# Mutating a nanobody against a DUF4398 protein

Near the C-terminus of the target, a DUF4398 domain-containing protein from Myxococcota, a glutamate sat on a helix with a valine and methionines close by, a charged group among greasy neighbours. The binder was a nanobody, mutated in its loops CDR1, CDR2 and CDR3. All structures and effects on binding were computed, not measured.

Target sequence: MPRRHRHRSFLPLVLVALAAAGCAKGPNKNDLYMEGMQIEGDAERGPCKLHYAEGQDAAALSGDQVATCLLRTKEALAKYDEAAAAGLDDVDFQKVRARAKERVERLEAMVAQVRKMERGME

Starting nanobody: EVQLVESGGGLVQAGGSLGLSCSASGLSVGFSTNGWYRQAPGKQREFVARILFLGTTKYADTVKGRFTISRDNAKNTVYLQMNSLKPEDTAVYYCSSININGQEYWGQGTLVTVSS

Modelled complex:
Amino acid sequence: MPRRHRHRSFLPLVLVALAAAGCAKGPNKNDLYMEGMQIEGDAERGPCKLHYAEGQDAAALSGDQVATCLLRTKEALAKYDEAAAAGLDDVDFQKVRARAKERVERLEAMVAQVRKMERGME
Amino acid sequence: EVQLVESGGGLVQAGGSLGLSCSASGLSVGFSTNGWYRQAPGKQREFVARILFLGTTKYADTVKGRFTISRDNAKNTVYLQMNSLKPEDTAVYYCSSININGQEYWGQGTLVTVSS
Repeated sequence: MPRRHRHRSFLPLVLVALAAAGCAKGPNKNDLYMEGMQIEGDAERGPCKLHYAEGQDAAALSGDQVATCLLRTKEALAKYDEAAAAGLDDVDFQKVRARAKERVERLEAMVAQVRKMERGME
Repeated sequence: EVQLVESGGGLVQAGGSLGLSCSASGLSVGFSTNGWYRQAPGKQREFVARILFLGTTKYADTVKGRFTISRDNAKNTVYLQMNSLKPEDTAVYYCSSININGQEYWGQGTLVTVSS
């Protein structure tokens, strides 16, 4: 969301304010959403790519991928959270953000379960 | 049915290198904890290396820095790279896999002989 500066009078104060603020352009809410979707899409083609285990009907995430997939999904969610803070709230965005949050929670739960199992093997 | 098949064993001179492979079927190495063990003649089977479900590696002190465990999920294969080999490394090497349910599987072994 761009910030507006309003100055009544001027020249030196406006130039100082514009120089301090006007060269900084943060991404707007739609740019943040698009950035999150790019991160999530790249993750789905890379570290979050599902693989079929032999003898299984459903694809799954291998153990080597889990930490990186979780990291990239959290990065996408952070972008969605920034977009929401900047005012994005349409129904499709809310569904995308909610799905990313659920994925993070599921991956964190899986890591915790696997850590518990691995402690039993030490 | 699960099968683990080791390969790559043979005769090598001390100071040399050798790579072992463990090809799996009936399970996926990316969904298990995988390990290498060895048994020298007249001795008990001993731990060599392990790669845990999340990719953390563990090594016996006697091989640390010389041996490296890895896996290739696409080829469904576990590897043991052995460098700076010593006569004391002579043994039958076995791969193992433990699935998330705790079921353990073993290969039939491959012989490594390190001559001086």

Residues were numbered sequentially along each chain, not by an antibody scheme. A script made each variant from the parent sequence, meaning the best design so far, and mutations were carried forward only if the variant improved on it. The starting nanobody could not be placed reliably on the target.

## L27->N/L52->N

The variant L27->N/L52->N was predicted to bind more weakly than the starting nanobody. Leucines in CDR1 and CDR2 became amides of similar size, which are more costly to take out of water. Neither design had a dependable binding mode, so no particular contact could explain the difference.

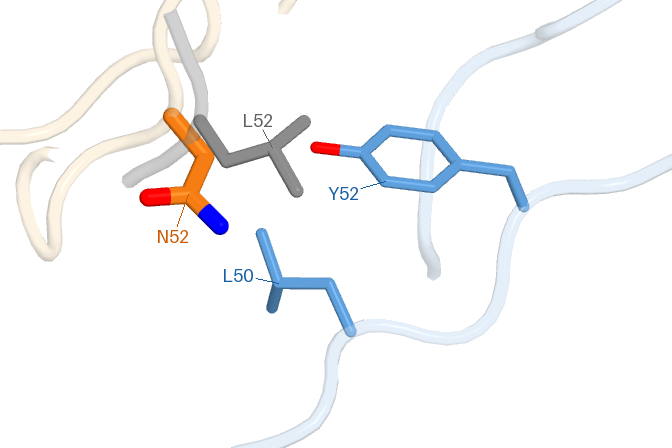
Binder L52->N with target L50 and Y52, the parent laid onto the variant's pose, with the old side chain gray, the new one orange and target residues blue. Here and below, any dashes link polar atoms that lie close in one sampled model; the text counts only contacts that most of the models share.

## S28->D

S28->D was expected to reduce affinity. It replaced a small hydroxyl side chain in CDR1 with a negative charge, but the complex remained too uncertain to show what that charge faced.

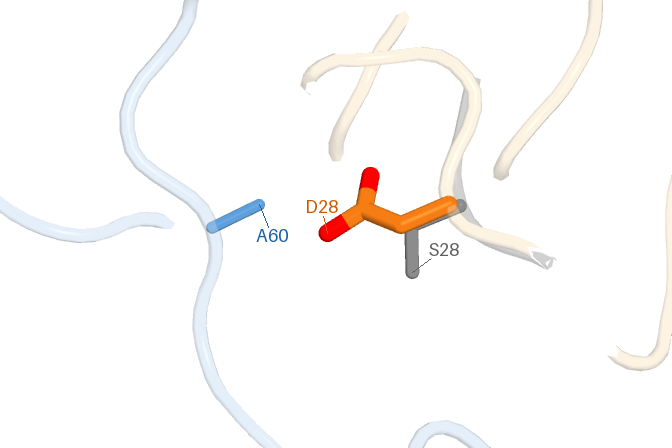
Binder S28->D with target A60, the parent laid onto the variant's pose.

## L27->E

The CDR1 mutation L27->E was predicted to be damaging. Both polar replacements for binder L27 had now appeared in poorer variants, perhaps reflecting a preference for a nonpolar residue, although no trustworthy interface supported that reading.

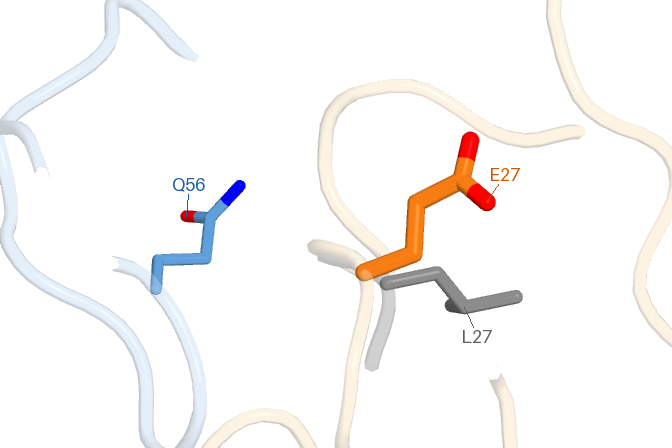
Binder L27->E with target Q56, the parent superimposed on the variant's pose.

## F31->M/L52->F/F53->Q

Weaker binding was predicted for F31->M/L52->F/F53->Q. CDR1 exchanged a rigid ring for a flexible chain, while CDR2 gained a ring at one position and lost one at the next. The docking stayed ambiguous, and the effects could not be separated.

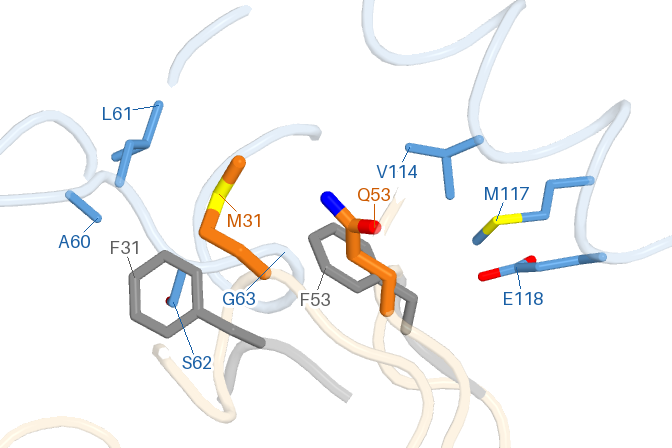
Binder F53->Q and F31->M with target residues including L61, G63, V114 and E118.

## G26->N/L52->S/I100->L

Together, G26->N/L52->S/I100->L were expected to reduce affinity. They removed a flexible glycine from CDR1, put a small polar residue in CDR2 and shifted a side-chain branch in CDR3. With no settled complex, none could be singled out.

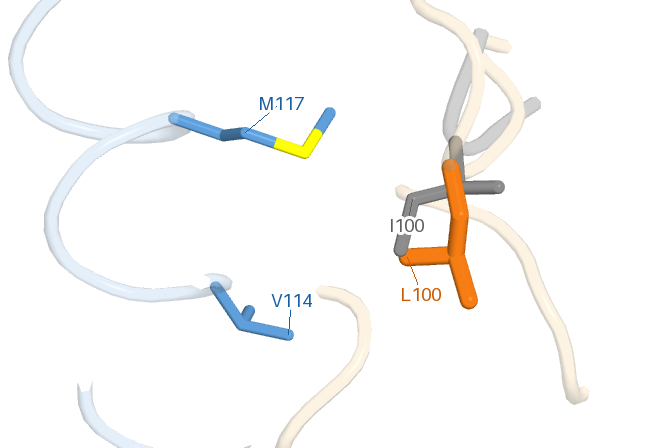
Binder I100->L with target V114 and M117.

## S28->F/L52->N/L54->V

The combination S28->F/L52->N/L54->V was predicted to bind more weakly. It added aromatic bulk to CDR1 and took hydrophobic surface from CDR2. Where those loops met the target was still unresolved, leaving the cause open.

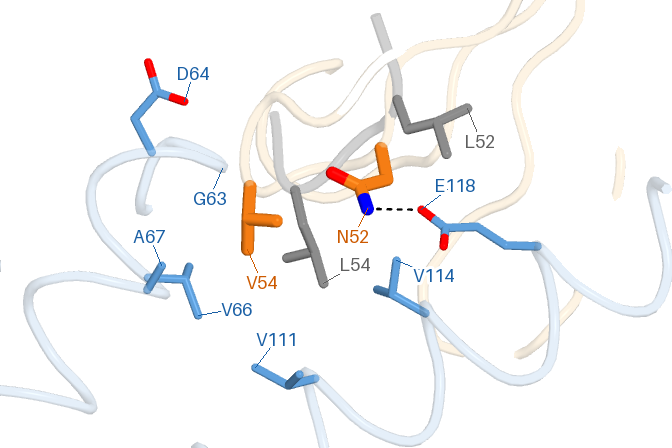
Binder L54->V and L52->N with target residues including D64, V66, V114 and E118.

## S28->D/L52->I

Pairing the mutations S28->D/L52->I was predicted to be damaging. The CDR1 aspartate had already been unfavourable alone, and a conservative change in CDR2 did not rescue it. There were no reliable contacts to interpret.

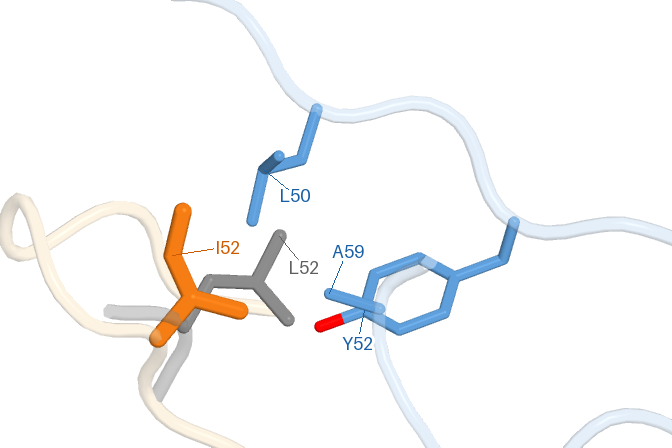
Binder L52->I with target L50, Y52 and A59, the parent laid onto the variant's pose.

## F53->W/I100->V

Reduced affinity was expected for F53->W/I100->V. The CDR2 ring grew and the CDR3 side chain shrank, but the nanobody still found no convincing orientation that could explain the result. The starting design remained the parent sequence.

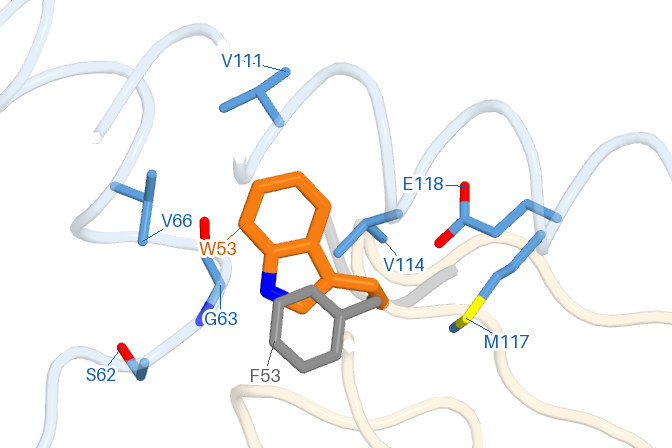
Binder F53->W with target residues including G63, V66, V114 and E118.

## T56->Y

T56->Y was predicted to be tolerated, with binding about unchanged. The new CDR2 tyrosine made no consistent contact with the target, which may be why such a large increase in size mattered so little. It was not carried forward.

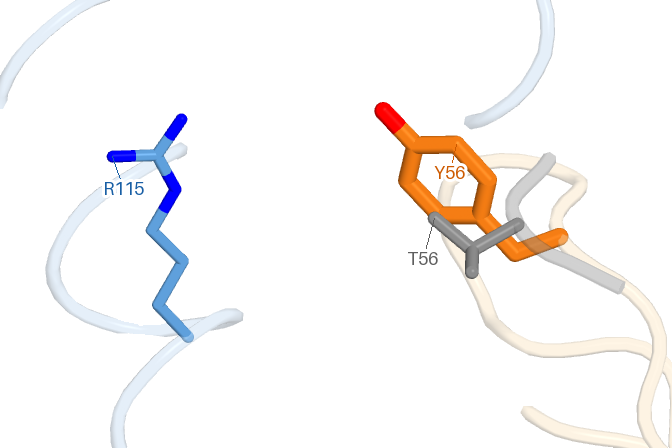
Binder T56->Y with target R115.

## F53->I/I100->L

The variant F53->I/I100->L was predicted to bind more tightly and became the parent sequence. Where the earlier residues had no assignable partners, a defined interface now appeared. In CDR2, binder I53 rested against target V114 and E118, and its backbone formed hydrogen bonds with target E118 and the backbone of target D64. In CDR3, binder L100 also lay against target V114.

Both loops thus converged on one helical valine, whose nonpolar surface suits branched aliphatic partners. Isoleucine may also have let the CDR2 backbone approach its partners more easily than a ring did. Neither mutation was tested alone, however, and I100->L had earlier been part of a poorer variant, so the gain belonged to the pair.

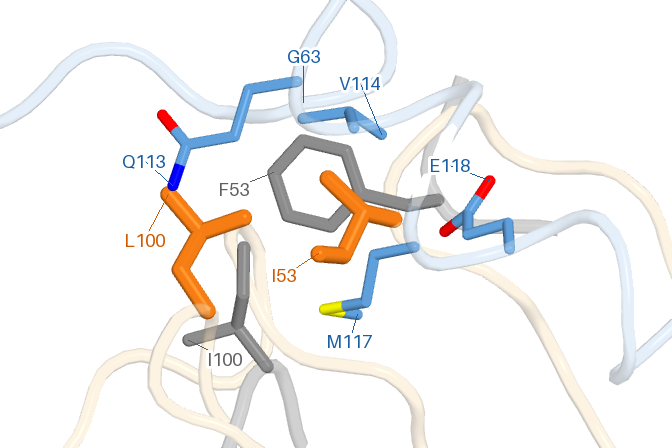
Binder F53->I/I100->L with target G63, Q113, V114, M117 and E118.

## G30->S/T33->Q

G30->S/T33->Q was predicted to be severely damaging. In the parent's CDR1, G30 made a backbone-to-backbone hydrogen bond with target G63, and T33 touched target M121. With both enlarged, the binding mode was no longer well defined. In this parent, the loop may have been unable to fit the larger residues while holding those contacts.

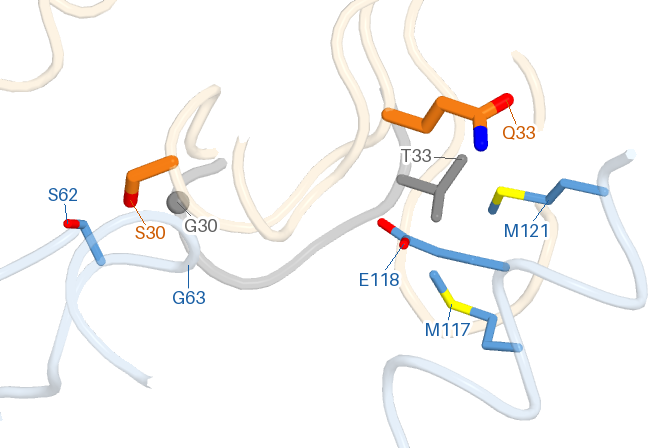
Binder G30->S/T33->Q with target S62, G63, M117, E118 and M121.

## T33->Q/L54->I

Much weaker binding was predicted for T33->Q/L54->I. Binder T33 had met target M121 and binder L54, in CDR2, had leaned on target V114, but the variant could not be docked with confidence. Isoleucine branches closer to the backbone than leucine and can fit differently despite its equal size. The glutamine shared with the previous variant was another suspect, though neither comparison isolated it.

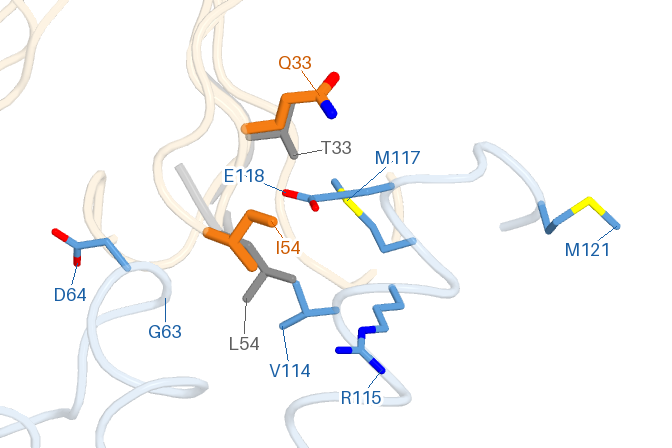
Binder L54->I and T33->Q with target residues including V114, R115, E118 and M121.

## N99->Y

The single mutation N99->Y was expected to reduce affinity sharply. Binder N99, in CDR3, had only grazed target M117, yet with tyrosine there the whole interface became uncertain. So slight a contact did not explain the loss. The ring may have crowded the site or disturbed the loop carrying binder L100.

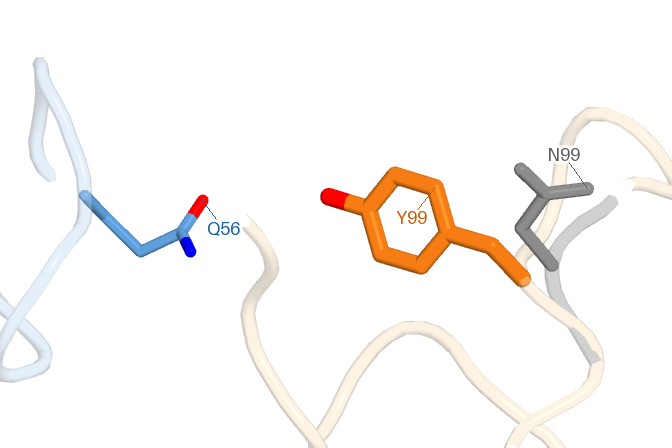
Binder N99->Y with target Q56, the variant laid onto the parent's pose.

## F31->N/L100->S

With F31->N/L100->S, the nanobody was predicted to bind far more weakly. Binder F31, in CDR1, had nestled among target loop residues L61, S62 and G63 and helical residues V66 and M110, while binder L100 covered target V114. Small polar replacements left no credible complex. Loss of hydrophobic packing was the likely cause, although each mutation's share was unknown. The parent sequence still carried only F53->I/I100->L.

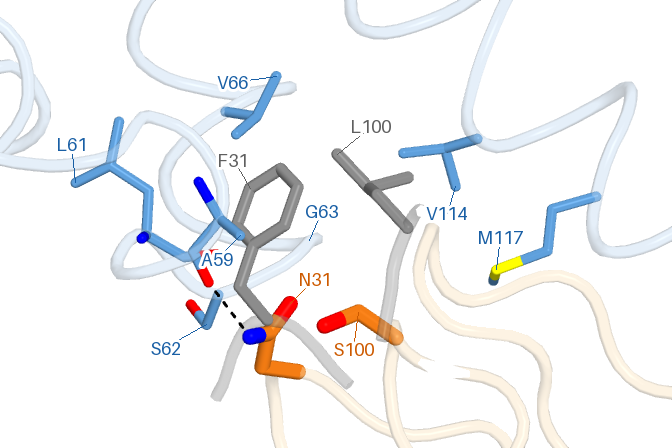
Binder F31->N/L100->S with target residues including L61, G63, V66 and V114.

## S28->P

S28->P was expected to enhance affinity greatly and was carried forward. The CDR1 serine had only brushed target Q56, whereas proline sat against both Q56 and A60 in the target's loop. Binder framework residue N73 also gained contact with target H51. In exchange, the backbone of binder L27 lost its hydrogen bond to target Q56, and binder F31 lost touch with target S62.

Proline offers a compact nonpolar ring and restricts backbone rotation, so it plausibly improved local packing while steadying CDR1. Aspartate and phenylalanine, tried here in the starting design, offered no such restraint. Because this mutation came alone, the gain could be assigned to it.

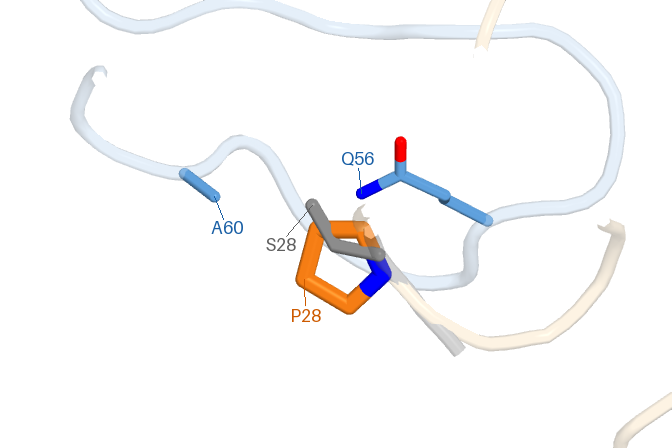
Binder S28->P with target Q56 and A60.

## G30->S/T33->Q/L54->M

Tighter binding was predicted for G30->S/T33->Q/L54->M, which became the parent sequence. Binder S30 kept glycine's backbone hydrogen bond with target G63 and added a bond to the backbone of target L61. Binder Q33 retained contact with target M121, reached target M117 and hydrogen-bonded to target E118. Glutamine suited that mixed surface, having methylene groups for the methionines and an amide for the glutamate.

Binder M54 preserved leucine's contact with target V114 and its backbone bond to target E118, but no longer touched target R115. Target M121 also lost its packing with binder I98 and the bond from binder R50 to its backbone.

The same G30->S/T33->Q pair had earlier been predicted to be severely damaging. The nanobody now differed from that variant by P28 and M54, so either or both apparently allowed the pair to fit. A mutation's effect depended on the sequence around it, and no single member of this trio could take the credit.

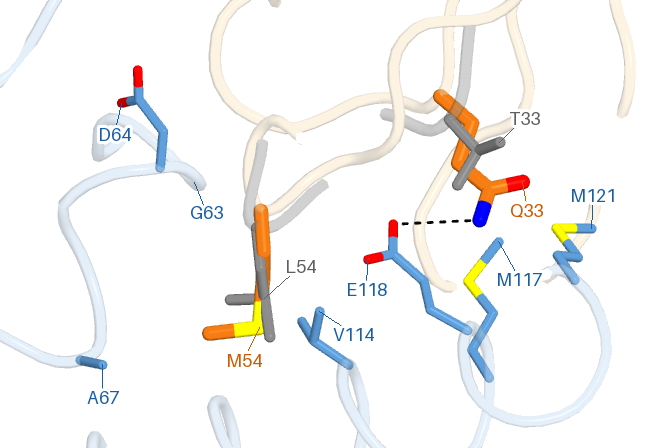
Binder L54->M and T33->Q with target residues including V114, M117, E118 and M121.

## L52->Q

The CDR2 mutation L52->Q was expected to reduce affinity and was not kept. Leucine had lain against target E118 and M121, while glutamine touched only E118. Nearby, target E118 lost its hydrogen bond with binder Q33 and its packing with binder I53, and binder K58 lost its bond to the backbone of target E122.

Leucine's shape and nonpolar surface probably helped seat these neighbours. Earlier variants with asparagine, serine, phenylalanine or isoleucine here had also fared worse, although all carried other mutations.

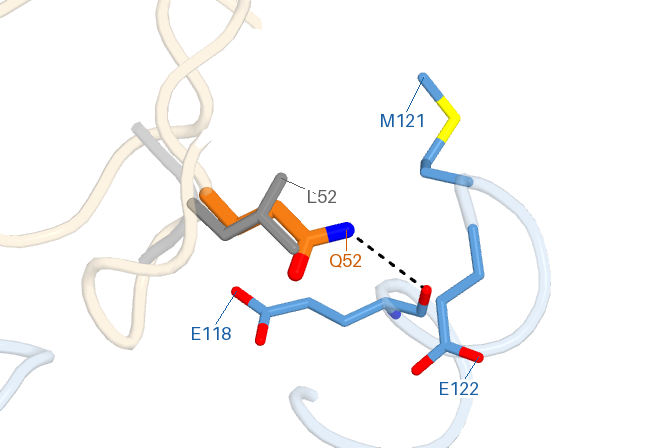
Binder L52->Q with target E118, M121 and E122.

## S30->K

The S30->K variant was predicted to bind much more weakly, leaving the parent sequence unchanged. The CDR1 serine had hydrogen-bonded to the target backbone at L61 and G63, whereas lysine gave no reliable arrangement of the two proteins. So close an approach between backbones probably left room for glycine or serine, but not for a long, charged chain.

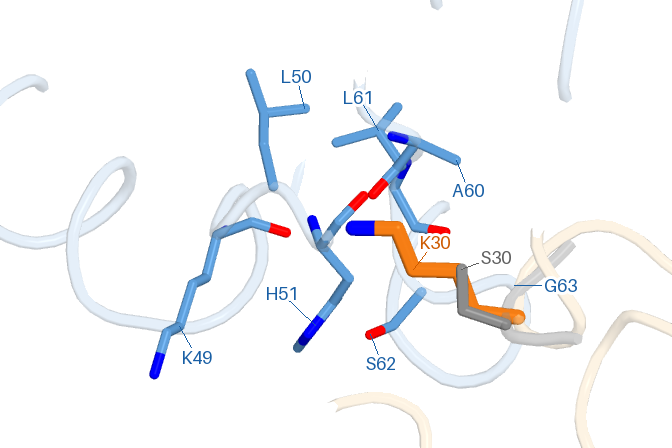
Binder S30->K with target residues including H51, L61, S62 and G63, the variant laid onto the parent's pose.

## The resulting design

The best design overall carried S28->P/G30->S/T33->Q/F53->I/L54->M/I100->L. It was predicted to bind far more tightly than the starting nanobody, through a confidently modelled interface.

Final sequence: EVQLVESGGGLVQAGGSLGLSCSASGLPVSFSQNGWYRQAPGKQREFVARILIMGTTKYADTVKGRFTISRDNAKNTVYLQMNSLKPEDTAVYYCSSINLNGQEYWGQGTLVTVSS

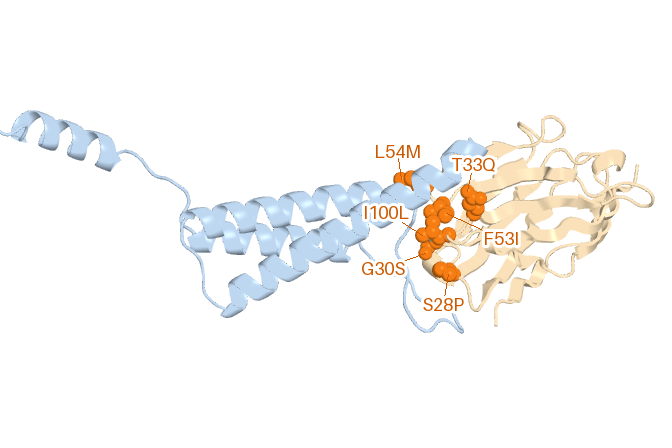
The whole final complex, with the target pale blue, the binder pale orange and side chains that differ from the start as orange spheres.

## What this target wanted from a binder

Along the target helix bearing V114, M117, E118 and M121, the predictions favoured aliphatic side chains and methionine, supplied by binder L52, I53, M54, I98 and L100. The glutamate in that patch, target E118, received hydrogen bonds from binder Q33 and the backbone of binder I53 and M54. Nonpolar packing thus came with polar partners for the charge.

Along the target loop, the predictions favoured compact residues: a rigid binder P28 against target Q56 and A60, and a small binder S30 bonding to the backbone of target L61 and G63. The large hydrophobic ring of binder F31 bridged that loop and the helices at target V66, M110 and V114. Around these, binder S25, G26, N73 and N76 met the target loop, and binder K58 reached target E122.

The predictions argued against a long, charged residue at binder position 30, a bulky ring at 99, a polar residue at 52, and small polar residues at 31 and 100 together. They favoured binder S30 and Q33 only in the company of P28 and M54, so those residues were best regarded as a set.